Q: The target is a bacterial VOC domain-containing protein.

Target sequence: MTTANGVTLDFATVDIDIPVQHYAFLVSEDEFDAILARLVEGGIPVQADPQGRHPGRINRNDGGRGVYFSDPSGHGMEAFTRPYGSDPSSPLNGVTQDVPGAR

Starting design, an 85-residue minibinder: GVSLELTADATARIFMRKSDRAEMRRVYGLFLGPVQERLRREAAAGRGASLRLRFREAESEAEIEEAEEARRRPINVRFDLRPLQ

Computed backbone of the complex, before any changes:
């Protein structure tokens, strides 16, 4: 048993223009449900794609689910449930779905 | 991109504007909360993993240079936070 193993997200303020990055979080289907619900309830706009061409929607890439949003400093955030490229023949690739209640 | 696993100590730095500190804390707490809750339950059952969010000011010229380099060379960072097998 180790309680010291883990990941730290170290948020550091700087006085320069923020270097916008992409942060992607591979999570379970149950966690995706909870995360998506929290984003909607918290009034955070979501989209199915990084460019925002499909607002208020999630993608079904690799037969799973994925969602993009921006954090307050402008970073491109993503939560998703299947590793990139893990199911390239899925008929759900390219499909998007409305998120009830999303802005 | 960079992938981080929850079974080893690792730190990923995320730069933010000072004026965004409170909202950054709120938003990241909001969407990572389900993962943090699962990891707390797993630690209570003896599995020993964590996801911590630390908020601070950059304290050194090295950290500021790191931010400038990241701006010149944006990266994709990927975290695999799924339950461990």
């Amino acid at each position: 048993m180790t309680t010291a193993n883990g990941v730290t997200l170290d948020f550091a303020t700087v006085d320069i223009d923020i270097p916008v990055q992409h942060y992607a979080f591979l999570v379970s289907e149950d966690e995706f449900d909870a995360i998506l619900a929290r984003l909607v309830e918290g009034g955070i706009p979501v989209q199915a794609d990084p460019q925002g061409r499909h607002p208020g929607r999630i993608n079904r890439n690799d037969g799973g689910r994925g969602v993009y949003f921006s954090d307050p400093s402008g970073h491109g955030m993503e939560a998703f449930t299947r590793p990139y490229g893990s199911d390239p023949s899925s008929p759900l690739n390219g499909v998007t779905q409305d998120v009830p209640g999303a802005r | 991109g960079v992938s981080l696993e929850l079974t080893a100590d690792a730190t990923a730095r995320i730069f933010m504007r000072k004026s965004d500190r409170a909202e950054m804390r709120r938003v990241y707490g909001l969407f990572l909360g389900p993962v943090q809750e699962r990891l707390r339950r797993e630690a209570a059952a003896g599995r020993g993993a964590s996801l911590r969010l630390r908020f601070r000011e950059a304290e050194s010229e090295a950290e500021i240079e790191e931010a400038e380099e990241a701006r010149r060379r944006p990266i994709n960072v990927r975290f695999d936070l799924r339950p461990l097998q």

What does the site look like?

A: Binder strands 2 and 3 flank the target's strand around V7 to T13, and strand 4 pairs with target H22 to L26. Binder helix 1 covers a hydrophobic patch and meets the target helix bearing E31 and R38. All structures and outcomes here are computed predictions, not measurements.

Q: The first step changes the binder with E5→L and E68→H. What happens?

A: The pair is predicted to be tolerated, with no gain. E5, in strand 1, only grazes target V7, and leucine finds no lasting partner. In helix 2, histidine rests against target I16 as glutamate does. The starting design stays.

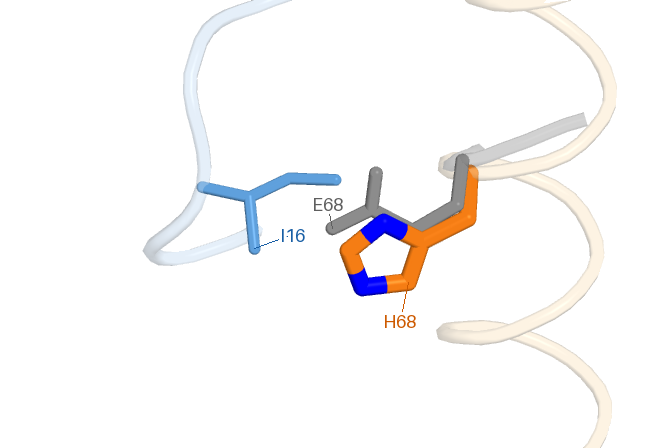
E68→H beside target I16, with the old side chain gray, the new one orange and target residues blue. Throughout, dashed lines are the polar contacts of just the one model drawn; the discussion ignores those that don't recur across predictions.

Q: What about T7→P with N76→T?

A: It ranks about the same, so neither is kept. Proline at loop position 7 loses a backbone hydrogen bond to target N5. In strand 4, threonine preserves asparagine's hydrogen bond and packing with target H22.

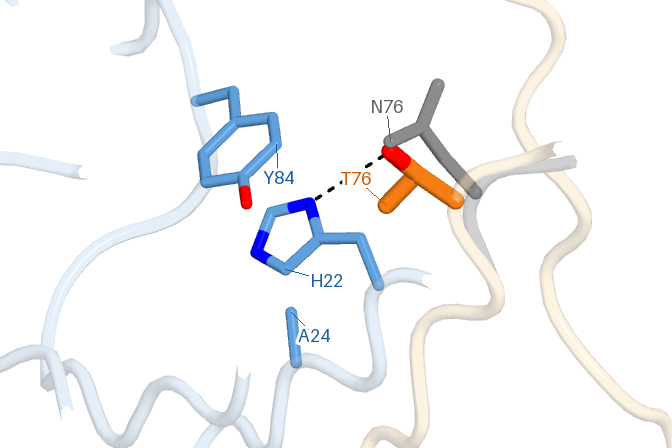
N76→T with target H22, A24 and Y84.

Q: And R13→H, in strand 2?

A: Predicted affinity is essentially unchanged. Arginine's salt bridge to target D10 gives way to simple packing. Binder R54 and R56 also pair with D10, which may make this bridge dispensable.

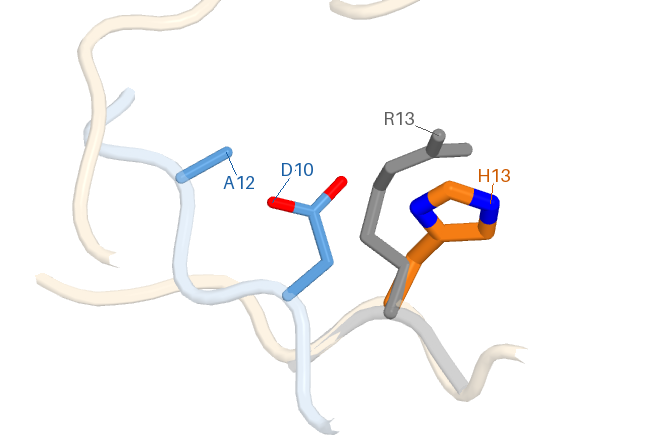
R13→H with target D10 and A12.

Q: How does R52→S fare in strand 3?

A: It is predicted to bind about as well. Both residues hold target V7 and L9 through backbone hydrogen bonds, which need no long side chain.

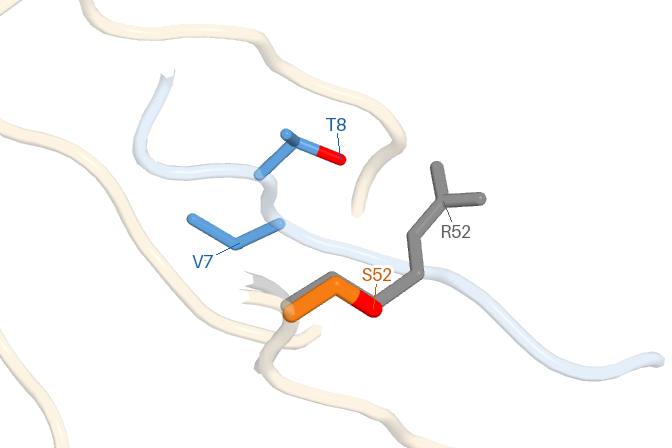
R52→S with target V7 and T8.

Q: Next, A12→F and F15→Y, both in strand 2?

A: The ranking hardly moves. Phenylalanine at 12 keeps the strand pairing and adds packing against target Y23. Tyrosine at 15 covers target A12, V14 and P19 just as phenylalanine does. There seems to be room for both, but neither is adopted.

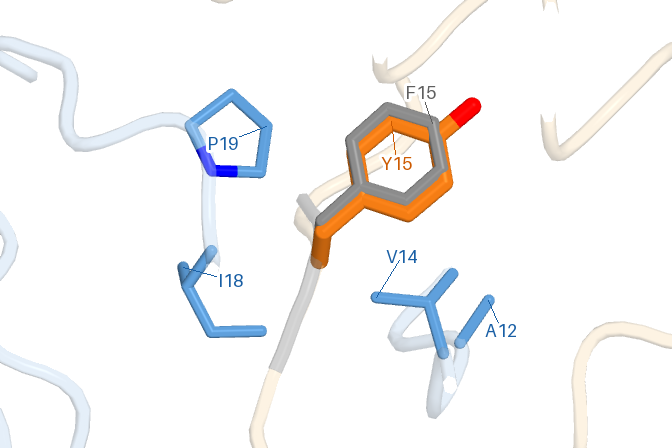
F15→Y with target A12, V14, I18 and P19.

Q: What does I14→P with L81→Y do?

A: It is predicted to impair binding. Proline, in strand 2, has no amide hydrogen, and the backbone bond to target D10 disappears, as does packing on target L9. Tyrosine at loop position 81 loses leucine's contacts with target F25 and L26. Either change could be responsible.

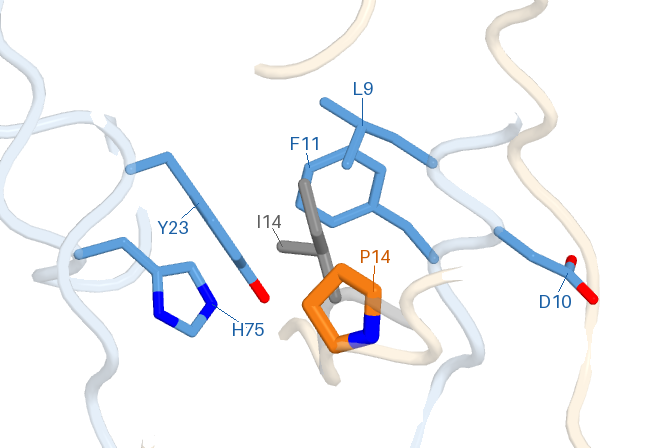
I14→P with target L9, D10, F11, Y23 and H75.

Q: And E23→Y, in helix 1?

A: This is predicted to be neutral. Both side chains lie against target P72, and the ring finds no further partner. The starting design remains the best design so far.

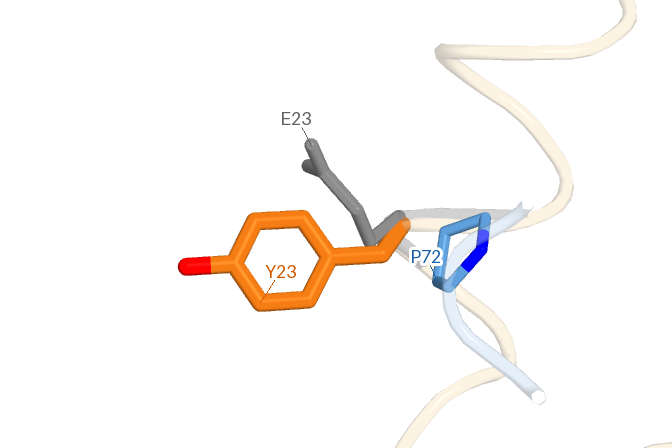
E23→Y beside target P72.

Q: What about N76→T alone?

A: It is predicted to bind better and becomes the best design so far. Both residues pack against and hydrogen-bond to target H22, so the contacts don't explain the gain. Threonine's branched side chain favors strands and may steady strand 4. Its earlier partner, T7→P, perhaps cancelled the benefit.

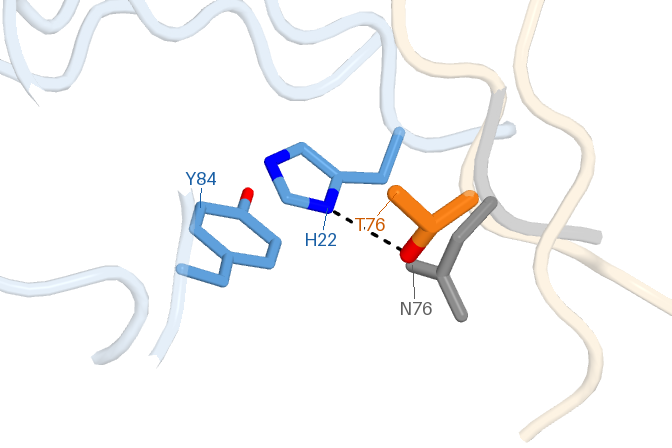
N76→T with target H22 and Y84.

Q: On that background, D9→N with A70→L?

A: The pair ranks higher, and both changes are carried forward. Aspartate at loop position 9 hydrogen-bonds to the backbone of target G6, while asparagine, whose amide can donate as well as accept, reaches A4 and N5 too. In helix 2, leucine extends alanine's packing from target P19 to Q21. Binder L6 also gains a backbone bond to target G6. Neither change can be credited alone.

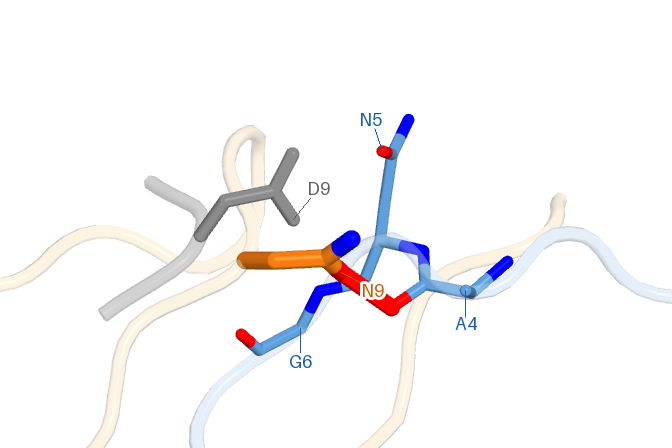
D9→N with target A4, N5 and G6.

Q: How about F55→Y with F79→Q?

A: Predicted affinity is far lower. In strand 3, tyrosine keeps phenylalanine's contact with target F11. In strand 4, F79 packs against target V7, L9, Y23 and F25, whereas glutamine loses L9 and Y23. A polar group in that hydrophobic cluster is the likelier cause, though the added hydroxyl at 55 may contribute.

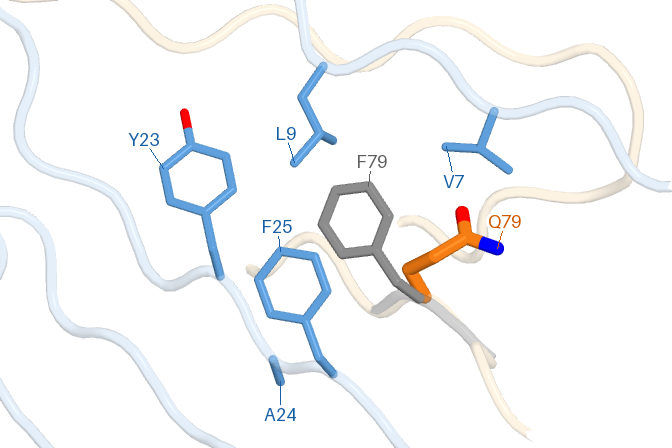
F79→Q with target V7, L9, Y23, A24 and F25.

Q: And the binder's R38→P, in helix 1?

A: It is predicted to be severely damaging. Arginine packs against target E31 and forms a salt bridge with it, while proline scarcely reaches it. Proline may also distort the helix.

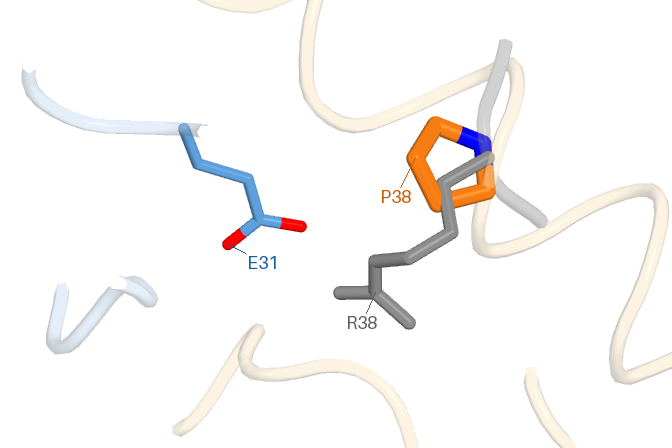
Binder R38→P beside target E31.

Q: What about R38→K with R54→Q?

A: This design is predicted to bind much worse. Lysine still touches target E31, but its salt bridge moves to target D30. In strand 3, glutamine keeps the backbone pairing and trades a salt bridge with target D10 for a hydrogen bond. Both changes at 38 lose the E31 bridge, suggesting that it matters, but R54→Q may share the blame here.

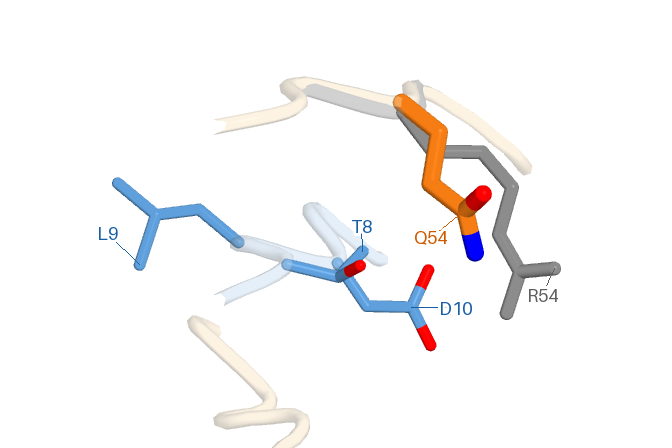
R54→Q with target T8, L9 and D10.

Q: What does F15→M do?

A: It ranks lower. Methionine keeps contact with target V14 and the backbone bond to target H75, and picks up target I18, but lets go of target A12 and P19. Since tyrosine preserves those contacts in a tolerated pair, this surface seems to prefer a flat ring.

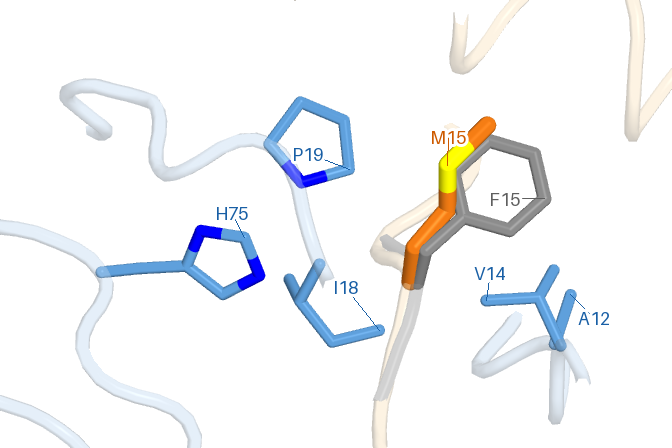
F15→M with target A12, V14, I18, P19 and H75.

Q: And L51→E with F79→V?

A: Together they are predicted to impair binding greatly. In strand 3, glutamate gives up leucine's packing on target V7 and touches N5 instead. Valine at 79, like glutamine, misses target L9 and Y23. That points to a need for bulk as well as hydrophobicity, although position 79 is never changed alone.

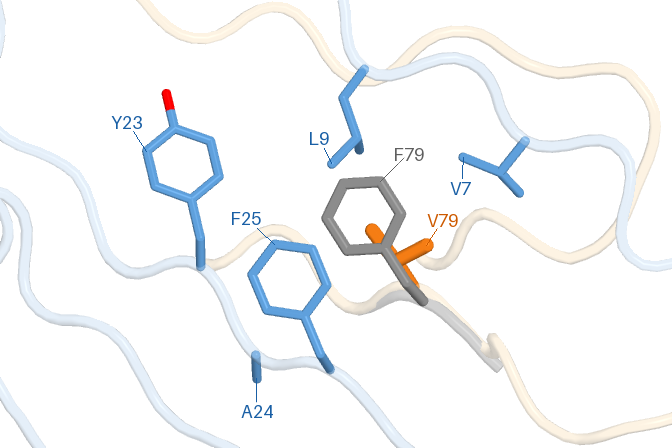
F79→V with target V7, L9, Y23, A24 and F25.

Q: How does L30→F fare in helix 1?

A: It is predicted to bind worse. The ring keeps leucine's contacts with target R38 and adds target G42. Elsewhere, binder V27 loses target I44, and binder L6 loses target G6 and V7. The extra bulk may shift how the binder sits.

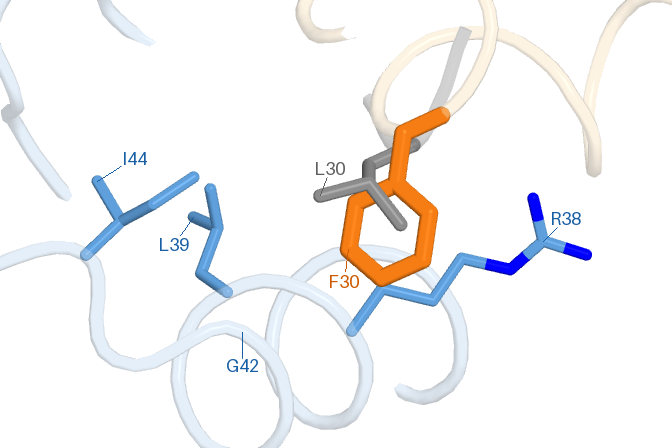
L30→F with target R38, L39, G42 and I44.

Q: And S50→E, in strand 3?

A: It is predicted to be tolerated, without improvement, and is not kept. Backbone pairing with target N5 and V7 survives. Serine's own hydrogen bond to target N5 goes, as does binder N9's bond to target G6, while binder R52 gains one to target T8.

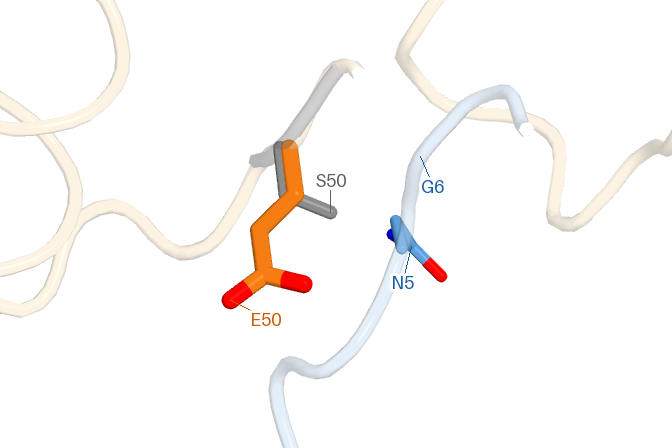
S50→E with target N5 and G6.

Q: Which design is best overall?

A: The one carrying D9→N, A70→L and N76→T. It ranks higher than the start, and its interface is confidently predicted.

Final sequence: GVSLELTANATARIFMRKSDRAEMRRVYGLFLGPVQERLRREAAAGRGASLRLRFREAESEAEIEEAEELRRRPITVRFDLRPLQ

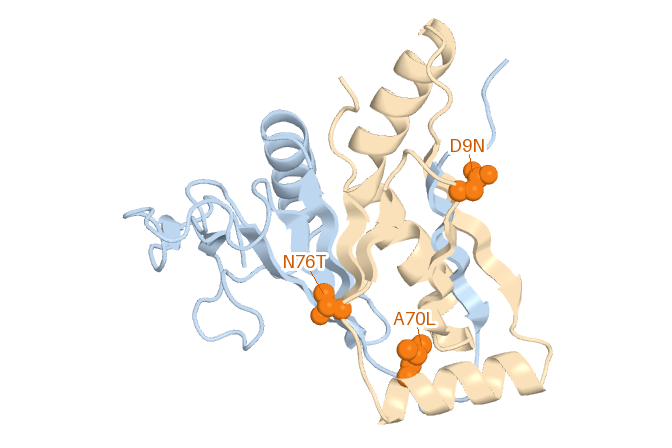
The whole final complex, with the target pale blue, the binder pale orange and the side chains that differ from the start as orange spheres.

Q: So what does this target want from a binder?

A: The predictions favor intact backbone pairing along binder strands 2, 3 and 4, with hydrophobic side chains against target V7, L9, F11, Y23 and F25. Binder I14, L51, F79 and L81 supply that packing, though their changes all come in pairs. Binder M24, Y28 and F31 cover the patch around target F11 and M77 but are untested.

On the binder, the predictions also favor an aromatic ring at 15, arginine at 38 facing target E31, and possibly arginine at 54 facing target D10. Threonine is preferred at 76, as is the combination of asparagine at 9 and leucine at 70. Positions 5, 12, 13, 23, 50, 52 and 68 accept the changes tried.

They argue against proline in helix 1 or the middle of strand 2, a small or polar residue at 79, and an aromatic ring at 30.